# Editing a minibinder against a *Nocardia vermiculata* carboxylesterase family protein

The target was a carboxylesterase family protein from *Nocardia vermiculata*.

Target sequence: MFPLVAYGTPLVPVEPSSAFAARQQSDIALLQGNTLDEHAEFTVAAFPEPITADRYSAILRTAFGDAADLVEQRYPVNAFTSPTAAASRVFSDRDWICGSWRSGRDHAERAPTYAYTFTDPTAPTPGGNPVPALLQPATVHGSETYFLFDFPDGPALTTAQGSLAEQLVGYWTRFIRTGNPNGDSAPTWPRLDASDLALSLEPDAIEPFNMRTTHHCDLWDR

Starting binder: GNGDFFSEEEIEKLTIALARRLFGDDITEEEIEEIVKEVLEKIKDENYKPPVKIVMPSFKPYSRQITIIQQTVKEFFIKKKNS

Folding the sequences together gives this model.
């Protein structure tokens, strides 16, 4: 039977164990986040050659139709090192970060929620491939991996990156122990709530920021 | 649900890598084996519910597993630091 009535009939709308498990997950503390340029590698795969500002405008019109002018106003090509980097940021916000913002805000109605954006354009990439010049500076998908995991054959971190890694380990450890990442004189990580504050995880620059406005989630929250 | 699974070899590698980040050289091979065993037992227990949730996009299909790995290693670290 399909979703309208079969399993969810008026008399047996949800199995008790399923409802209990779902409620338990939504009631526990959440730590989540993204890298700044989540979509970077997919953008270069789609547009491997340099593109013009006119091509960027055309890409936006194809993707967003009537909204394209507003998107271009929010992501003007001259604010980026290349039109490819601009497109990467548009799709990083639309396809990744603002989804995380929406799910985080919804979860925050029931349980403590902490959001981050990881920003280190010099972070070692998970695949070991250098960030393409068209995208630089960029903090690509998975870049926080080596800050939390020290693989035997993994890359070395710089001194500043090592200090950030120690802070990340501290935040995650406190969060796991207590449901709250704060403590030990670390920069304050605000709870995600109606103020939309999250934490920017950057070498030498850990600070709160407005996740919704920084990533233009008013455009993407539909 | 959170449907995809790391292989046992991948779970072991992630567990060791996190333990190295937390302990450096201060953890024995026997302690690492104990942590890996506990992680695998928790992952295989369909009824085990981690007390928190961690979502990182690189691990999103594996969010339950990655939470269990991080939780188990860090609980061991906290216990060892306090003993």
């Amino acid at each position: 039977m399909f979703p309208l009535v079969a399993y969810g009939t008026p008399l047996v709308p949800v199995e008790p164990s399923s409802a209990f498990a779902a409620r338990q997950q939504s009631d526990i503390a959440l730590l989540q986040g993204n890298t700044l340029d989540e979509h970077a590698e997919f953008t270069v795969a789609a547009f491997p050659e340099p593109i013009t500002a006119d091509r960027y405008s055309a890409i936006l019109r194809t993707a967003f139709g009537d909204a394209a002018d507003l998107v271009e106003q929010r992501y003007p090509v001259n604010a980026f090192t290349s039109p490819t980097a601009a497109a990467s940021r548009v799709f990083s916000d639309r396809d990744w970060i603002c989804g995380s913002w929406r799910s985080g805000r919804d979860h925050a109605e029931r349980a403590p929620t902490y959001a981050y954006t990881f920003t280190d354009p010099t972070a070692p990439t998970p695949g070991g491939n250098p960030v393409p010049a068209l995208l630089q500076p960029a903090t690509v998908h998975g870049s926080e991996t080596y800050f939390l995991f020290d693989f035997p054959d993994g890359p070395a971190l710089t001194t500043a990156q090592g200090s950030l890694a120690e802070q990340l380990v501290g935040y995650w450890t406190r969060f796991i122990r207590t449901g709250n990442p704060n403590g030990d004189s670390a920069p304050t990580w605000p709870r995600l709530d109606a103020s939309d504050l999250a934490l920017s995880l950057e070498p030498d620059a850990i600070e709160p920021f407005n996740m919704r406005t920084t990533h233009h989630c008013d455009l993407w929250d539909r | 649900g959170n449907g995809d699974f790391f292989s046992e070899e991948e779970i072991e590698k992630l567990t060791i890598a996190l333990a190295r980040r937390l302990f450096g050289d201060d953890i024995t091979e026997e302690e690492i084996e104990e942590i890996v065993k506990e992680v695998l037992e928790k992952i295989k227990d369909e009824n085990y519910k981690p007390p928190v949730k961690i979502v990182m996009p690189s691990f999103k299909p594996y969010s339950r597993q990655i939470t269990i790995i991080q939780q188990t290693v860090k609980e061991f670290f906290i216990k060892k630091k306090n003993s």

All structures and effects described here were predicted by a structural model, and none was verified by experiment.

## K53R

Binder K53, on the strand, lay against target I28 and L30 and made backbone hydrogen bonds with A29 and L31. With arginine, predicted affinity was about that of the starting design, which served as the reference. Those contacts all persisted, as suits a swap between long, positive side chains.

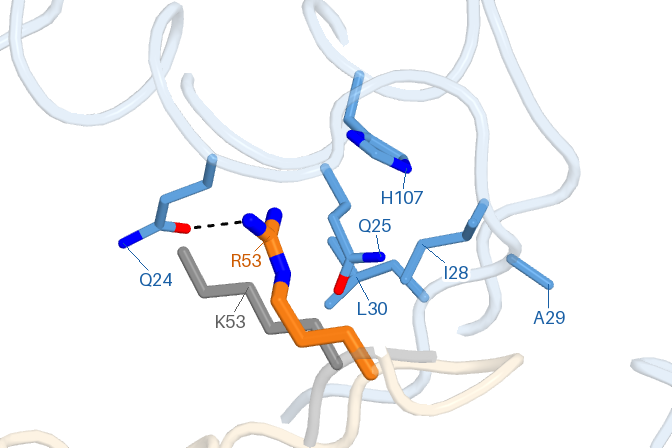
K53R near target I28, A29 and L30, with the old side chain gray, the new one orange and target residues blue. The close-ups each come from a single predicted structure, whose polar contacts are dashed; the text goes by what most predictions agree on, which may be fewer bonds.

## F59Y

The binder's loop residue F59 rested on target F149. Tyrosine lowered predicted affinity. The ring still met F149, but binder I66 no longer did; the added hydroxyl may have been unwelcome in this nonpolar cluster.

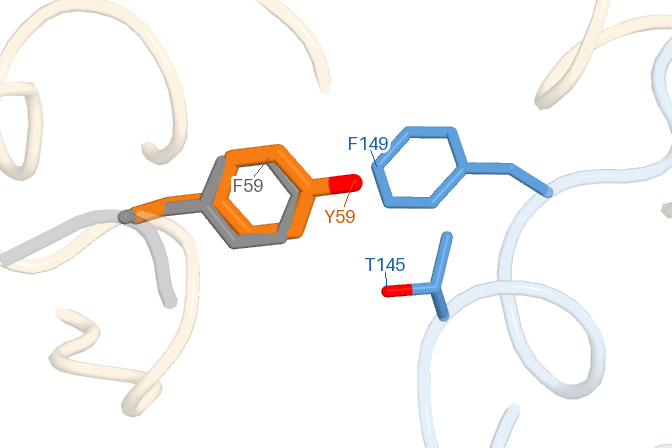
F59Y beside target T145 and F149.

## L22F

In the binder's first helix, L22 touched target V169. Predicted affinity was far lower with phenylalanine. The V169 contact survived and binder K49 reached target Q25, but binder I54 and K74 both lost target W172, suggesting that the bulkier ring disturbed nearby packing.

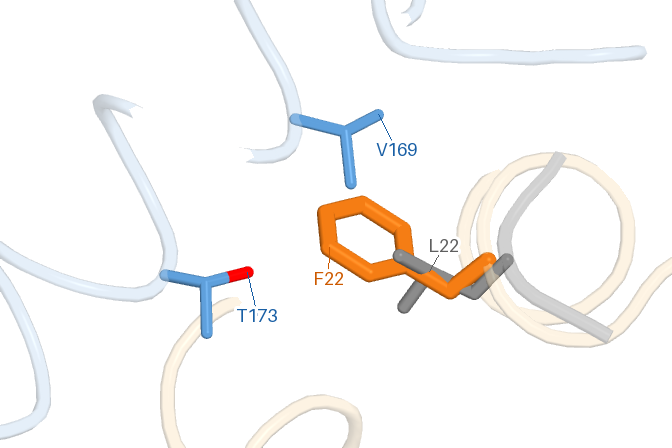
L22F with target V169 and T173.

## K49Q

Binder K49, in a loop, only grazed target Q24. Glutamine left predicted affinity essentially unchanged. It found no lasting partner, and the hydrogen bond from binder Q70 to target W172 disappeared at no evident cost.

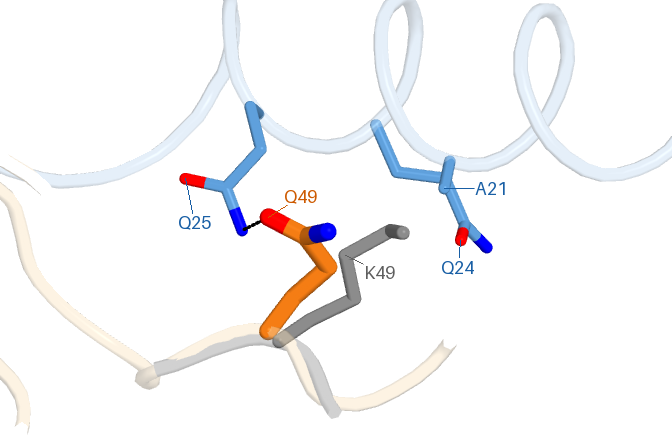
K49Q near target A21, Q24 and Q25.

## M56F and I66V

Binder M56, on the strand, contacted target E144 and L148, while I66, in the third helix, met target F149. The double mutant had far lower predicted affinity. F56 kept only L148, and V66 lost steady contact. A rigid ring may have fitted poorly where methionine could bend, although the two effects were not separated.

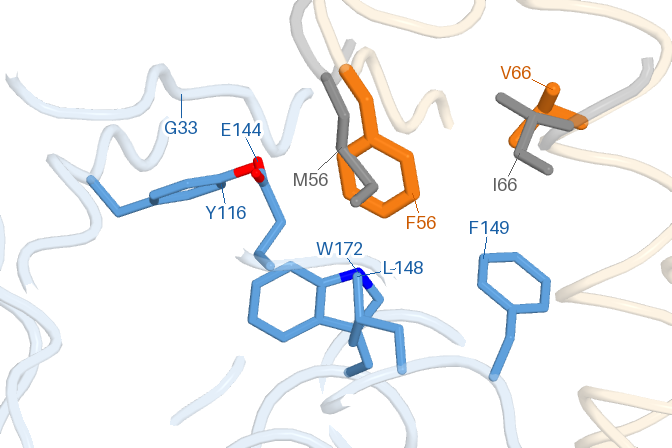
M56F and I66V with target E144, L148 and F149.

## E38I

The binder's E38, in its second helix, had no stable target contact. Predicted affinity hardly moved with isoleucine, which likewise stayed clear of the interface.

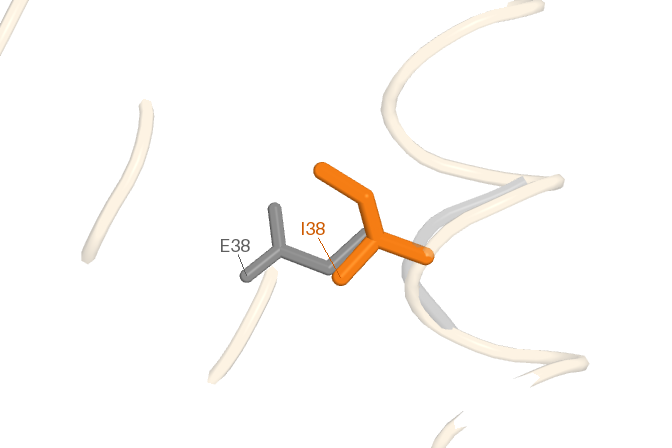
E38I, with no target residue close enough to draw.

## V55T

Binder V55 paired its strand backbone with target L31 and G33 and set its side chain against L30. Threonine gave lower predicted affinity. The backbone bonds held but the L30 contact went, plausibly because a hydroxyl suits leucine less well than a methyl does.

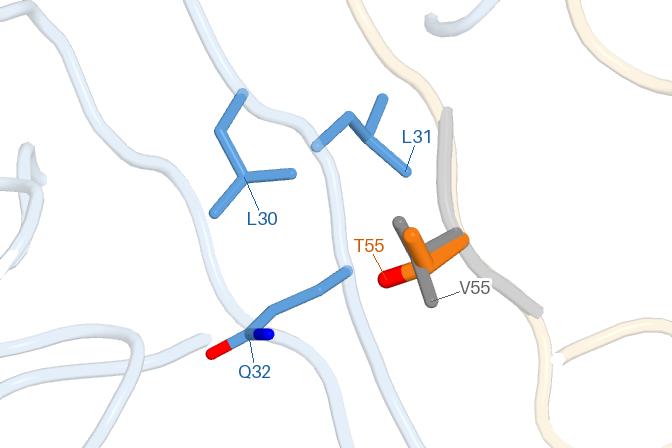
V55T alongside target L30, L31 and Q32.

## K13R

Binder K13, in the first helix, brushed target F151. The arginine mutant roughly matched the reference in predicted affinity. R13 settled more fully on F151, while binder Q70 lost its bond to target W172, with no apparent net benefit.

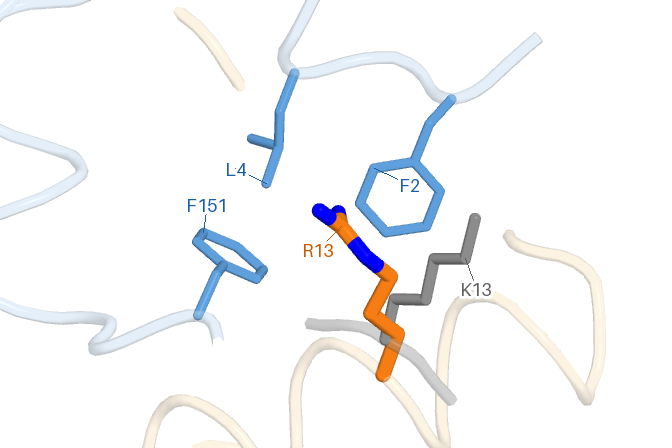
K13R near target F2, L4 and F151.

## A17I and I66M

Binder A17, in the first helix, nestled against target F149, D150 and F151, with a backbone hydrogen bond to D150; binder I66 also touched F149. Predicted affinity fell sharply for the double mutant. It could not be placed reliably on the target. Isoleucine may have overfilled alanine's tight space, but I66M could also have contributed.

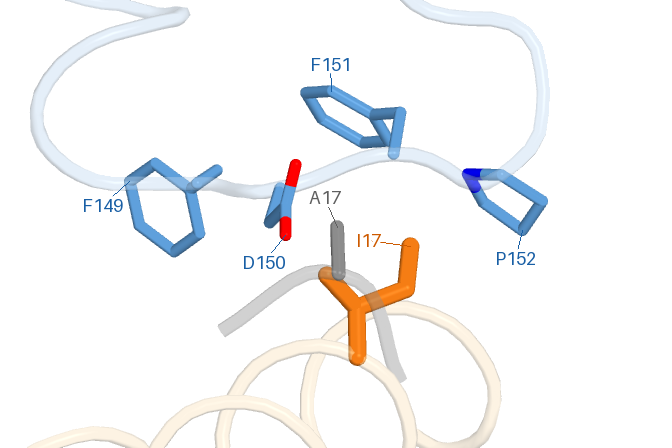
A17I among target F149, D150, F151 and P152.

## K49I and V52P

In the loop before the binder's strand, K49 skimmed target Q24, and V52 leaned on target F175 and I176. Together the edits made predicted affinity far lower, and no dependable binding arrangement emerged. Proline restricts the backbone and might have distorted the entry to the strand, though it was not tested alone.

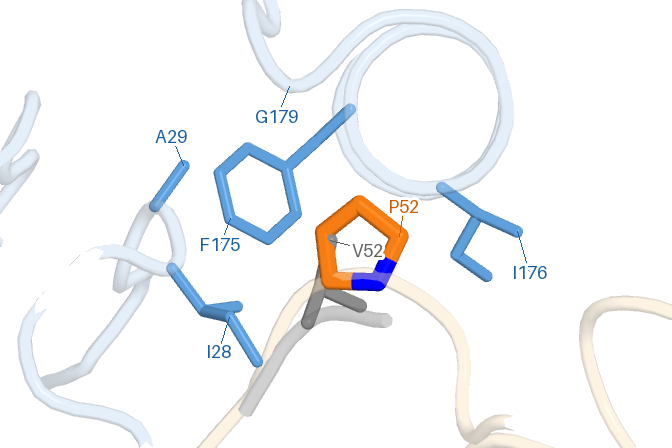
V52P near target I28, A29, F175 and I176.

## S58A

The binder's loop residue S58 hydrogen-bonded to the backbone of target G142. Predicted affinity was higher with alanine, and this mutant became the reference. A58 only lightly touched target H141, G142 and T145, and binder Q70 lost its bond to target W172. These contacts did not explain the gain.

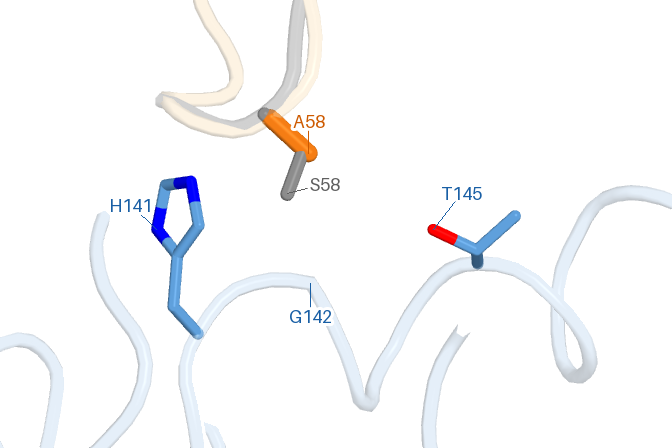
S58A beside target H141, G142 and T145.

## P57Q and Q70M

Binder P57, in the same loop, sat against target G33, N34, E38 and W96. Q70, in the third helix, now only grazed target F149, W172 and I176. The pair raised predicted affinity, and both edits joined S58A in the reference.

Q57 made a backbone hydrogen bond with target G33, bonded to S100 and contacted E38, W96 and H141. M70 packed against target F149, W172 and I176. Nearby, binder M56 lost target E144 and binder I66 lost target F149. Glutamine offers a backbone NH that proline lacks, and methionine suits a nonpolar surface, so either or both could have helped.

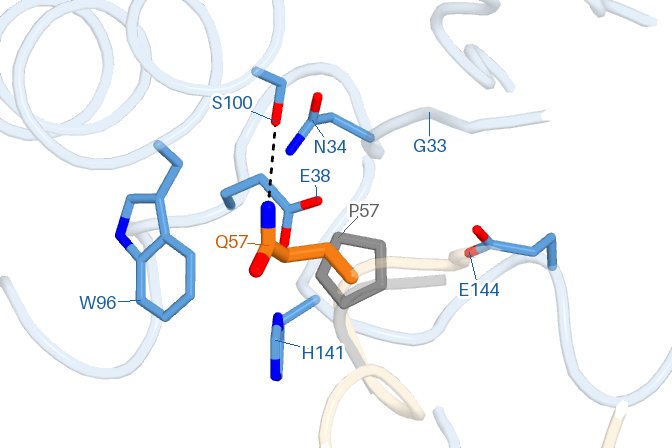
P57Q with target G33, E38, W96, S100 and H141.

## K74F

In the reference, binder K74 of the third helix contacted target T173. Phenylalanine brought higher predicted affinity and was carried forward. Its ring spanned target V169, W172, T173 and I176, probably covering this largely hydrophobic patch better than a charged side chain could. Among other shifts, binder Q57 gained a hydrogen bond to target N34, while binder I54 and M56 lost W172.

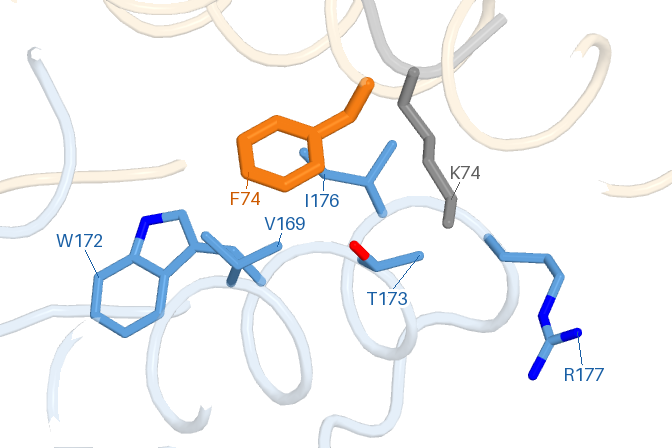
K74F against target V169, W172, T173 and I176.

## F6Y

Binder F6, in an early loop, made no persistent target contact. Tyrosine made little difference to predicted affinity, and the reference stood. Y6 also remained unengaged, although binder M56 picked up target Y116 and W172.

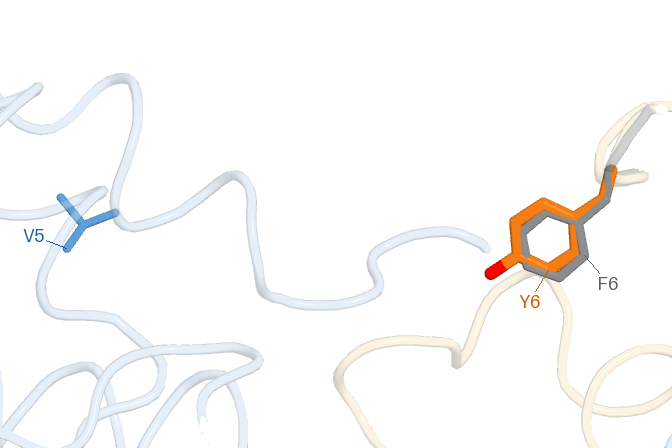
F6Y with target V5.

## K53I and F77Y

Binder K53 still lay across target I28 and L30, and F77, in the third helix, brushed target V169 and T173. Predicted affinity stayed about level, so neither edit was kept. Both new residues reproduced the old contacts, suggesting that position 53 did not need a charge.

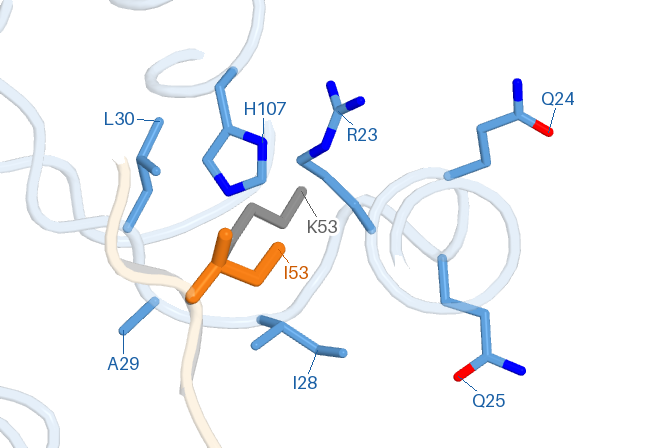
K53I near target I28, A29 and L30.

## K53I and A58S

This mutant combined the same strand edit, over target I28 and L30, with a return to serine at binder position 58, where alanine skimmed target H141, G142 and T145. There was no clear change in predicted affinity. I53 added target Q25, and S58 bonded to target G142 and E144, but binder Q57 lost its bond to target N34 and its contact with E38. Gains and losses may have cancelled, so alanine's earlier advantage perhaps depended on context.

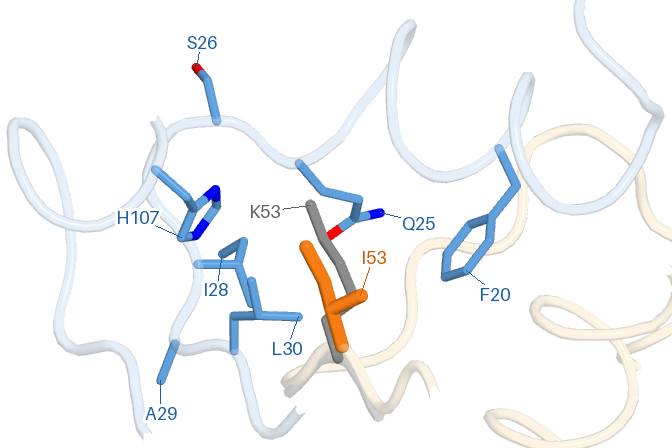
K53I with target Q25, I28, A29 and L30.

## V52I and V55N

Binder V52 rested on target F175 and I176, and binder V55 on target L30. The mutant's predicted affinity was similar to that of the reference. I52 kept its partners; N55, like threonine earlier, kept the backbone bonds but lost L30. The larger I52, or new contacts from binder M56 to target Y116 and W172, may have offset that loss.

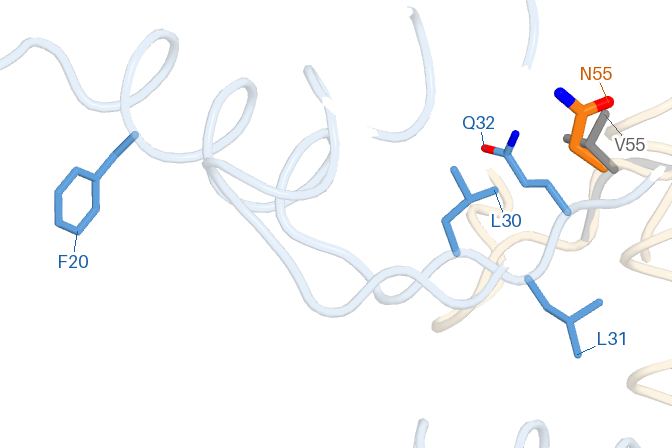
V55N alongside target L30, L31 and Q32.

## D4N and I66F

The binder's loop residue D4 had no regular target partner, and I66 by now scarcely reached target F149. Predicted affinity remained about the same, and the edits were not retained. N4 stayed unengaged. F66 met F149, but binder V55 lost target L30, possibly cancelling any benefit.

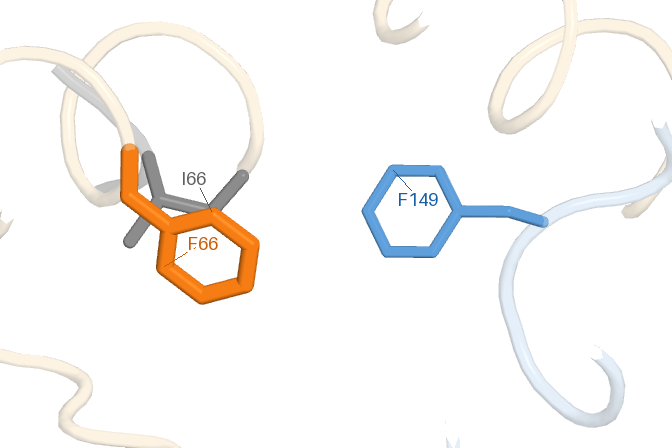
I66F beside target F149.

## The final design

The best design carried S58A, P57Q, Q70M and K74F, and its predicted affinity was far higher than that of the starting binder.

Final sequence: GNGDFFSEEEIEKLTIALARRLFGDDITEEEIEEIVKEVLEKIKDENYKPPVKIVMQAFKPYSRQITIIMQTVFEFFIKKKNS

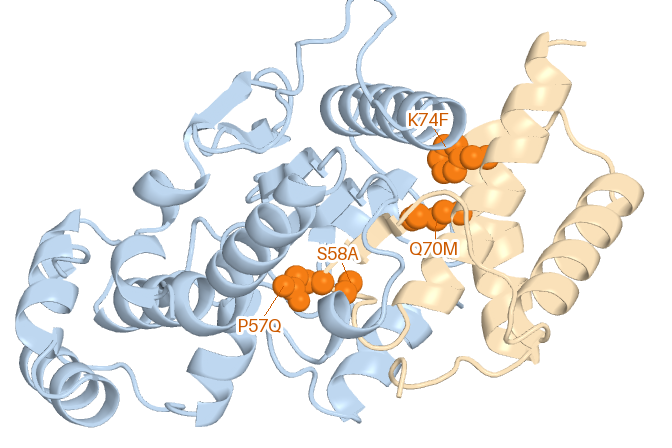
The final complex, with the target pale blue, the binder pale orange and side chains that differ from the start as orange spheres.

## What this target wants from a binder

The predictions favored a binder strand whose positions 53 and 55 paired through the backbone with target A29, L31 and G33. Position 53 accepted lysine, arginine or isoleucine, while valine was the safer choice at 55. Nonpolar residues at 52 and 54 covered target F175 and I176, and flexible M56 reached target L148.

In the following loop and helix, the predictions favored glutamine at 57, bonding to target G33, N34 and S100, together with methionine at 70, against target F149 and W172. They also favored phenylalanine at 74, on the patch around target W172, and, less consistently, alanine at 58. Binder L14, A17, L18 and F59 supplied nonpolar packing around target F149, while binder R20 and R21 hydrogen-bonded to the nearby target backbone.

The predictions disfavored phenylalanine at binder position 22, tyrosine at 59 and threonine at 55. The pairs M56F with I66V, A17I with I66M, and K49I with V52P were strongly disfavored, which suggests avoiding extra bulk in snug sites and proline just before the strand.